Editing a nanobody against a bacterial VOC domain protein

A tryptophan, set between a proline and an aspartate, marks the site studied here on a bacterial VOC domain-containing protein. The binder is a nanobody. All structures are computed models, so every effect on binding is a prediction, not a measurement.

Target: MKLEHIALNVSNPKEACVWYQEHLGMKIVLANDTEPYIHFLSDGQGSMIELYSNPIAEVPDYGAINPFTFHLAFTVDDLEGEITRLVEAGARQEGDIQVIAGNRLVFLRDPWDITVQLVVRTVPFST

Starting nanobody: QVQLQESGGGLVQAGGSLRLSCAASGSDLRIYRMGWYRQAPGKEREFVAGIGLYGNALYADSVKGRFTISRDNAKNTVYLQMNSLKPEDTAVYYCAVLLLGSGYGGLSQRNGYDYWGQGTQVTVSS

Numbering runs sequentially along each chain, not by an antibody scheme. Edited residues always belong to the binder, whose binding loops are CDR1, CDR2 and CDR3. Each round modifies, and is compared with, the best design so far, initially the starting nanobody.

Q: Round 1 makes p.Tyr32Arg in CDR1 and p.Leu98Gln in CDR3. Tyr32 lies against target Arg92, Pro111 and Asp113, hydrogen-bonding to Asp113 and the Asp110 backbone; Leu98 has no steady contact. Would the edits likely compromise the binder's hold?

A: Yes, the predicted hold is far weaker. The variant has no reliable bound model. Losing the ring's packing may contribute, but the edits cannot be separated.

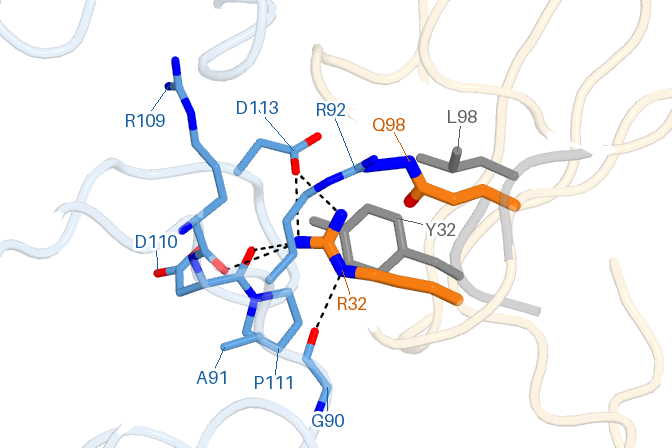
p.Tyr32Arg and p.Leu98Gln near target Arg92, Asp110 and Asp113, with old side chains gray, new ones orange and target residues blue. Only one of the repeated predictions is pictured each time, with dashes for its possible hydrogen bonds; the description keeps to bonds found in a majority of the models.

Q: Round 2 pairs p.Leu98Gln with p.Tyr104Ser, also in CDR3. Leu98 lacks a steady partner, and Tyr104 grazes target Arg92. Is this variant going to bind worse?

A: Yes, it is predicted to bind worse. Its placement is uncertain, and such sparse original contacts do not explain the loss.

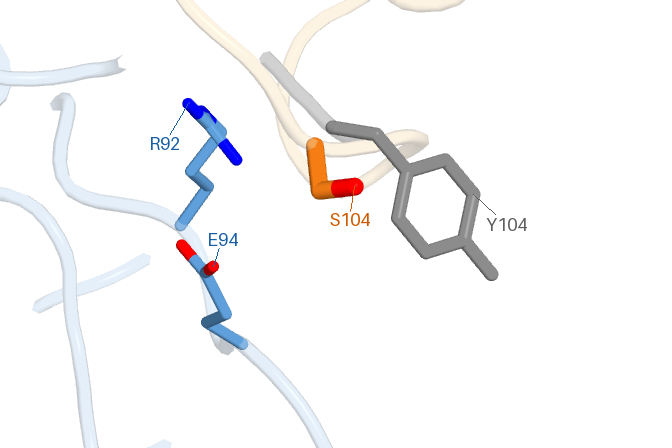
p.Tyr104Ser beside target Arg92 and Glu94.

Q: Round 3 combines p.Asn56Thr in CDR2 with p.Ser102Leu and p.Gln109Leu in CDR3. Asn56 rests on target Trp112, Ser102 brushes Arg92 and Gln93, and Gln109 rests on Ala64. What is the effect on binding?

A: Negative, and strongly so in the prediction. No dependable complex emerges. Greasy leucines may suit these largely polar surroundings poorly.

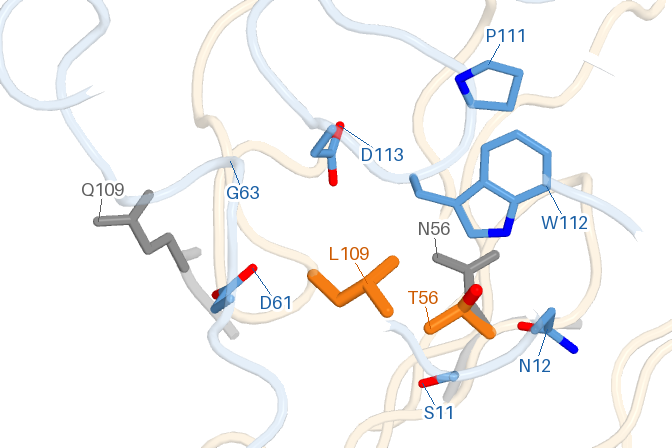
p.Asn56Thr and p.Gln109Leu, overlaid on the earlier pose, with target Asp61, Pro111 and Trp112.

Q: Round 4 brings p.Tyr54Leu in CDR2 and p.Gly101Trp in CDR3. Tyr54 nestles against target Trp19, Pro111 and Trp112; Gly101 skims Val87 and Ala91 through Gln93. Are they tolerated without loss of affinity?

A: No, much predicted affinity is lost, and the binding arrangement is unresolved. Leucine may fit the target's rings less well than tyrosine, or tryptophan may crowd glycine's space.

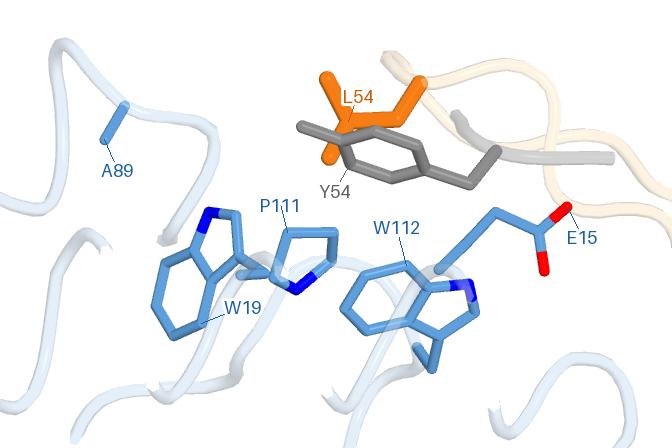
p.Tyr54Leu beside target Trp19, Pro111 and Trp112.

Q: Round 5 makes p.Leu53Asn and p.Asn56Trp in CDR2 and p.Gly103Gln in CDR3. Leu53 leans on target Pro111, Asn56 on Trp112, and the Gly103 backbone hydrogen-bonds to Arg92. How does affinity respond?

A: Predicted affinity decreases sharply. Without a trustworthy pose, reduced nonpolar contact at 53 and added bulk at 56 and 103 are only possible causes.

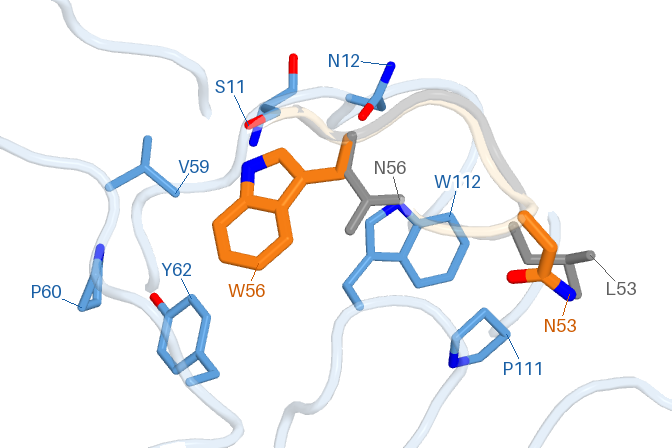
p.Asn56Trp and p.Leu53Asn, overlaid on the earlier pose, near target Pro111 and Trp112.

Q: Round 6 tries p.Tyr54Ser, p.Asn56Ser and, in CDR3, p.Ser108Ile. Tyr54 and Asn56 cover the target's Trp112 patch, while Ser108 hydrogen-bonds to Asp61 through backbone and side chain. Does this improve binding?

A: No, it is a large predicted regression, with no settled pose. Serines would cover less of the patch, and isoleucine has no hydroxyl for Asp61.

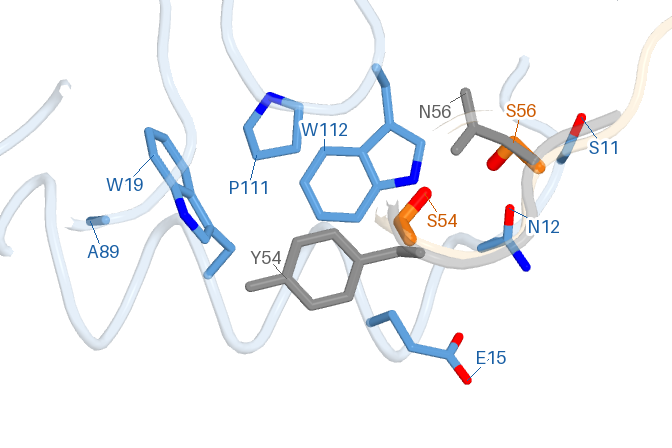
p.Tyr54Ser and p.Asn56Ser, overlaid on the earlier pose, near target Trp19, Pro111 and Trp112.

Q: Round 7 combines p.Tyr54Ile, p.Asn56Thr and p.Gly103Gln. The old residues touch the target's tryptophan patch and, for Gly103, Arg92. Would this likely compromise the hold?

A: Yes, the modelled hold weakens greatly, and docking is uncertain. Branched isoleucine may be a poor substitute for a flat ring, though the other edits could also be responsible.

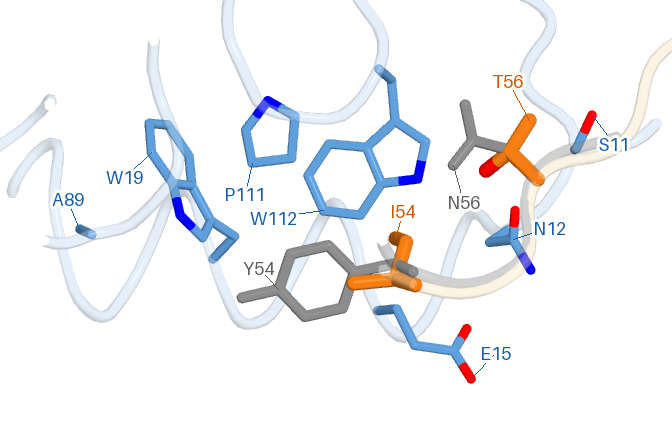
p.Tyr54Ile and p.Asn56Thr, overlaid on the earlier pose, near target Trp19, Pro111 and Trp112.

Q: Round 8 makes p.Tyr32Asn and p.Ser102Arg. Tyr32 sits against target Arg92 and Pro111 and bonds to Asp110 and Asp113; Ser102 only brushes Arg92 and Gln93. Is this variant going to bind worse?

A: No, it is predicted to bind better, and both edits are carried forward. Asn32 merely grazes target Gly90 through Arg92, but Arg102 lies along Gln93 and forms a salt bridge with Asp96. Binder Gly103 gains a backbone bond with Gln93 and Tyr104 engages Gly95, while Leu100 leaves Gly90. Arginine's reach and charge plausibly anchor CDR3, although neither edit is tested alone.

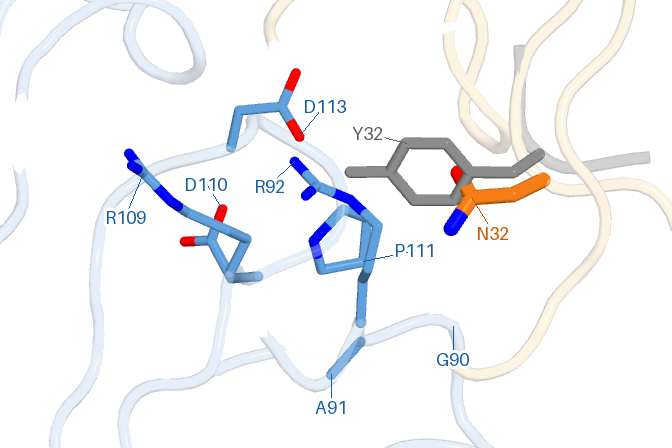
p.Tyr32Asn beside target Gly90, Arg92 and Asp113.

Q: Round 9 adds p.Asn32Arg, p.Leu98Gln and p.Tyr104Ser. Asn32 skims target Gly90 through Arg92, Leu98 grazes Arg92, and Tyr104 packs against Glu94 and Gly95, bonding to the latter's backbone. What is the effect?

A: Positive, by prediction, making this the best design so far. Arg32 rests on target Arg92, hydrogen-bonds to the Gly90 and Asp110 backbones, and pairs its charge with Asp113. Gln98 and Ser104 make only glancing contact, and binder Ala57 gains a backbone bond to Ser11. Arg32's network may outweigh the lost Tyr104 contacts. These same substitutions appear in the losing variants of rounds 1 and 2, so their value seems to depend on context, perhaps on Arg102.

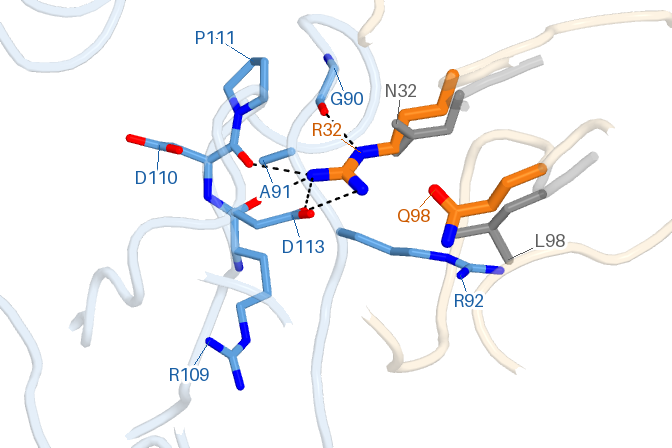
p.Asn32Arg and p.Leu98Gln near target Gly90, Arg92, Asp110 and Asp113.

Q: Round 10 makes p.Tyr54Met plus p.Leu99Tyr and p.Gly101Phe in CDR3. Tyr54 now bonds to target Asn12 and the Ala89 backbone besides filling its patch. Leu99 has no steady contact, and Gly101 pairs backbones with Gln93. Are they tolerated without loss of affinity?

A: No, predicted affinity falls steeply, leaving no credible pose. Methionine lacks tyrosine's ring and hydroxyl, and phenylalanine may disturb the backbone pairing.

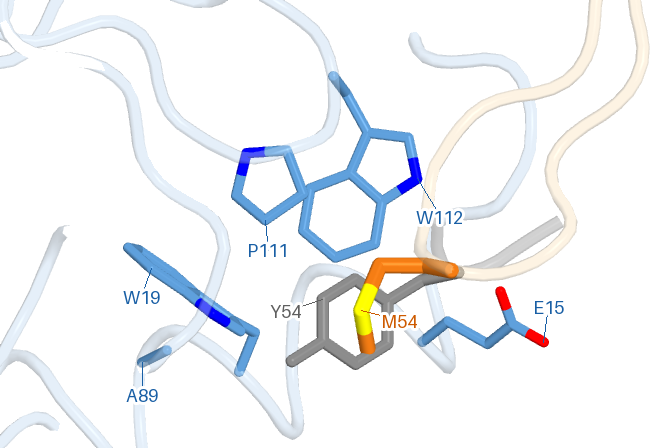
p.Tyr54Met beside target Trp19, Ala89, Pro111 and Trp112.

Q: Round 11 makes p.Arg32Tyr, p.Gln98Ala and p.Arg102Ser. Arg32 forms a salt bridge with target Asp113, Gln98 grazes Arg92, and Arg102 bonds to Gln93, Gly95 and Asp96. How does affinity respond?

A: Computed affinity decreases greatly. Tyr32 still meets target Arg92, Asp110 and Asp113, but without a charge pair. Ala98 has no steady contact, and Ser102 just brushes Arg92. CDR2 also loses bonds to target Ser11, Ala89 and Pro111, suggesting that removing both arginines loosens the wider interface.

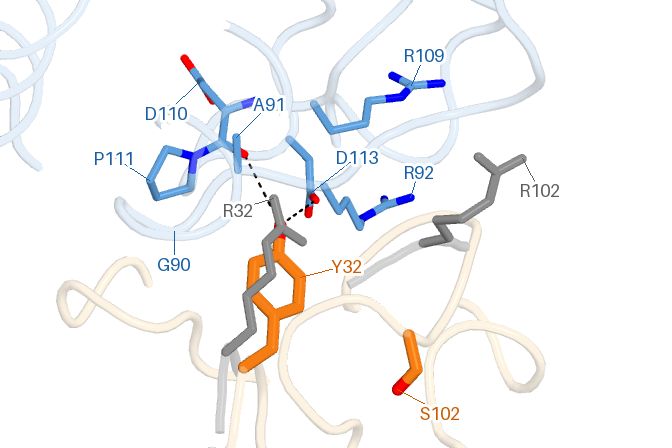
p.Arg32Tyr and p.Arg102Ser with target Arg92, Asp110 and Asp113.

Q: Round 12 tries p.Arg32Ile, p.Ala57Ile in CDR2, and p.Gln98Asp. Arg32 bonds to target Gly90, Asp110 and Asp113, the Ala57 backbone bonds to Ser11, and Gln98 skims Arg92. Does this improve binding?

A: No, the prediction is a major regression with an unresolved complex. Isoleucine cannot supply Arg32's charge or side-chain hydrogen bonds, which is one plausible cause.

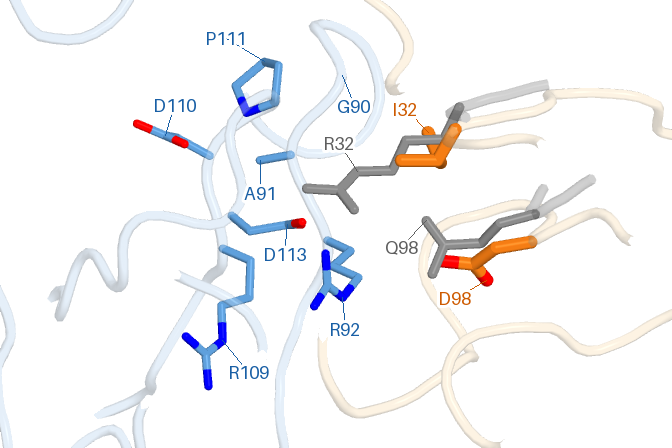
p.Arg32Ile and p.Gln98Asp near target Arg92, Asp110 and Asp113.

Q: Round 13 combines p.Arg32Asn, p.Tyr54Trp and p.Leu99Asp. Arg32 pairs with target Asp113, Tyr54 occupies the tryptophan patch, and Leu99 has no steady partner. Would this likely compromise the hold?

A: Yes, severely in the model, which offers no dependable pose. Asn32 is compatible with round 8's gain, so suspicion also falls on the larger ring at 54 and the new charge at 99.

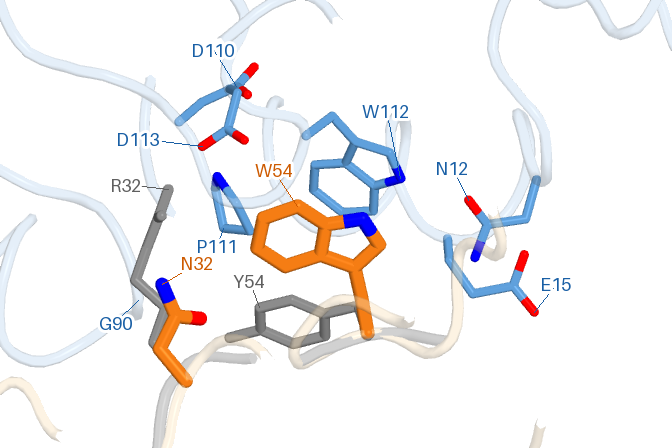
p.Tyr54Trp and p.Arg32Asn, overlaid on the earlier pose, near target Pro111, Trp112 and Asp113.

Q: Round 14 makes p.Ala57Ser and p.Gly103Asn. Both old residues bond through their backbones, Ala57 to target Ser11 and Gly103 to Gln93. Is this variant going to bind worse?

A: Yes, it is predicted to bind far worse. Ser57 keeps the Ser11 bond, but Asn103 gives up Gln93 and lies against target Arg92. Neighboring binder Arg102 loses its links to Gly95 and Asp96. A side chain at 103 probably upsets the loop shape that positions this arginine.

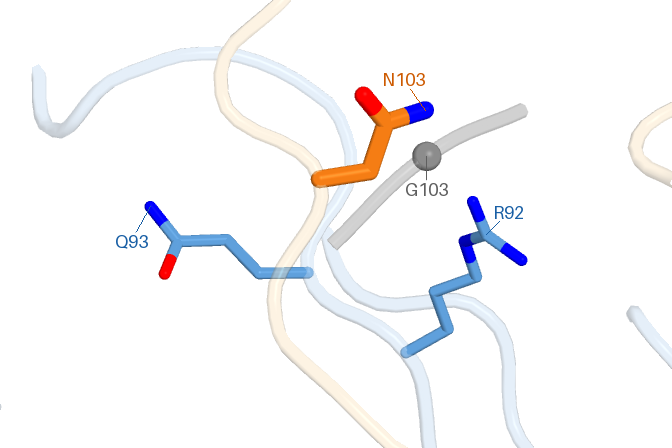
p.Gly103Asn beside target Arg92 and Gln93.

Q: Round 15 makes p.Arg102Ser, p.Gly103Asp and p.Gly106Glu, all in CDR3. Arg102 and Gly103 grip the target's Gln93 to Asp96 stretch; Gly106 skims Asp61, Gly63, Ala64 and Asp113. What is the effect?

A: Negative, by a wide predicted margin. No reliable pose results. The edits remove a positive charge and add negative ones near target aspartates, which probably repel them.

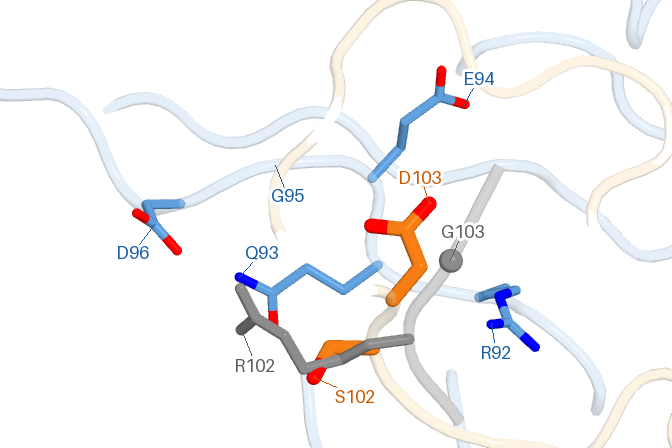
p.Arg102Ser and p.Gly103Asp near target Gln93, Gly95 and Asp96.

Q: Round 16 pairs p.Arg32Lys with p.Arg102Thr. The arginines form salt bridges with target Asp113 and Asp96, respectively, and bond to nearby backbone. Are the edits tolerated without loss of affinity?

A: No, the expected loss is large, and placement is uncertain. Lysine keeps the charge but lacks arginine's branched hydrogen-bonding tip, while threonine is neutral and short. Either could matter.

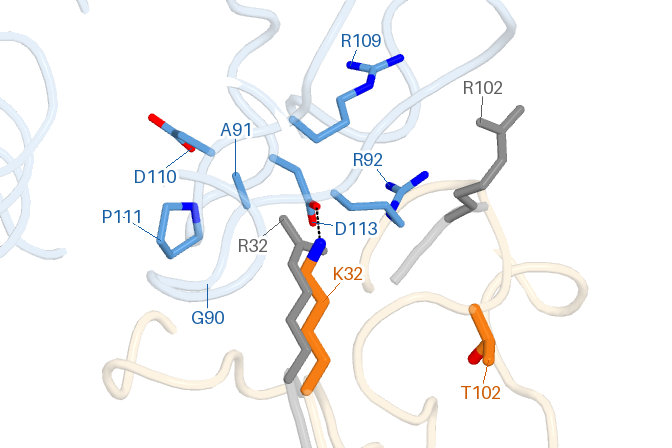
p.Arg32Lys and p.Arg102Thr with target Gly90, Asp110 and Asp113.

Q: Round 17 makes p.Gly55Lys and p.Asn56Lys in CDR2 and p.Asp114Asn in CDR3. Gly55 brushes target Asn12, Asn56 rests on Trp112 and bonds to the Pro111 backbone, and Asp114 has no steady contact. How does affinity respond?

A: Predicted affinity decreases markedly, with no convincing complex. Long lysines may crowd this turn, suggesting that positive charge needs a well-placed acidic partner.

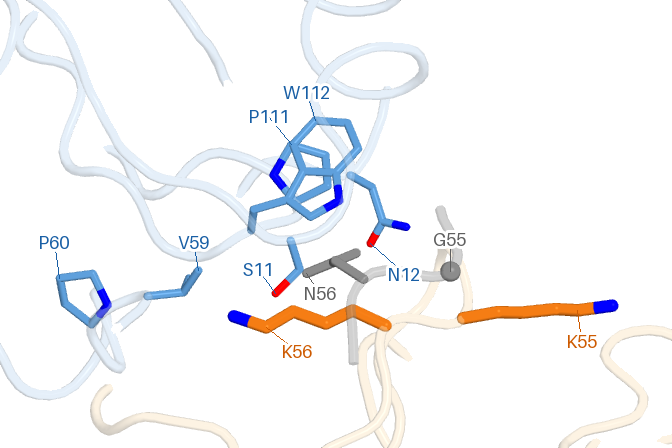
p.Asn56Lys and p.Gly55Lys near target Asn12, Pro111 and Trp112.

The overall best design comes from round 9 and carries p.Tyr32Arg, p.Leu98Gln, p.Ser102Arg and p.Tyr104Ser. It has a confidently modelled interface and is predicted to bind far better than the start.

Final nanobody: QVQLQESGGGLVQAGGSLRLSCAASGSDLRIRRMGWYRQAPGKEREFVAGIGLYGNALYADSVKGRFTISRDNAKNTVYLQMNSLKPEDTAVYYCAVQLLGRGSGGLSQRNGYDYWGQGTQVTVSS

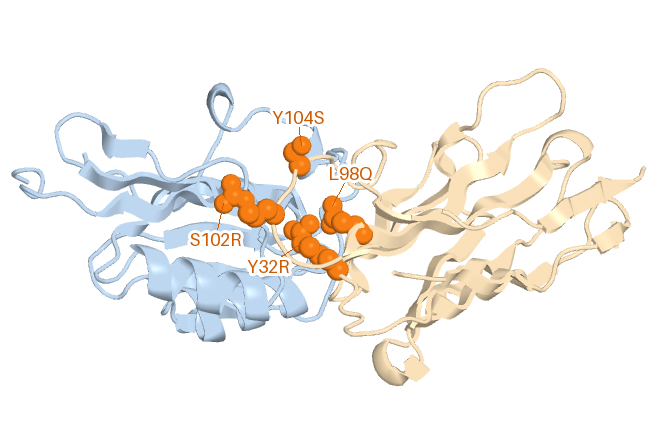
The final complex, with the target pale blue, the binder pale orange and side chains that differ from the start as orange spheres.

For this target, the predictions favor arginines together at binder positions 32 and 102, reaching Asp113 and Asp96 while bonding to nearby backbone. They favor glycines at 101 and 103 for backbone pairing with target Gln93, tyrosine at 54 against Trp19, Pro111 and Trp112, and compact, polar asparagine at 56. Supporting contacts join binder Arg30 to Glu88, Arg33 to Asp113, Ser108 to Asp61 and Gln109 to Ala64. Because edits always come in groups, these preferences are inferences. The models argue against replacing Tyr54, crowding the CDR2 turn, adding side chains at the glycines flanking Arg102, or putting acidic residues into CDR3.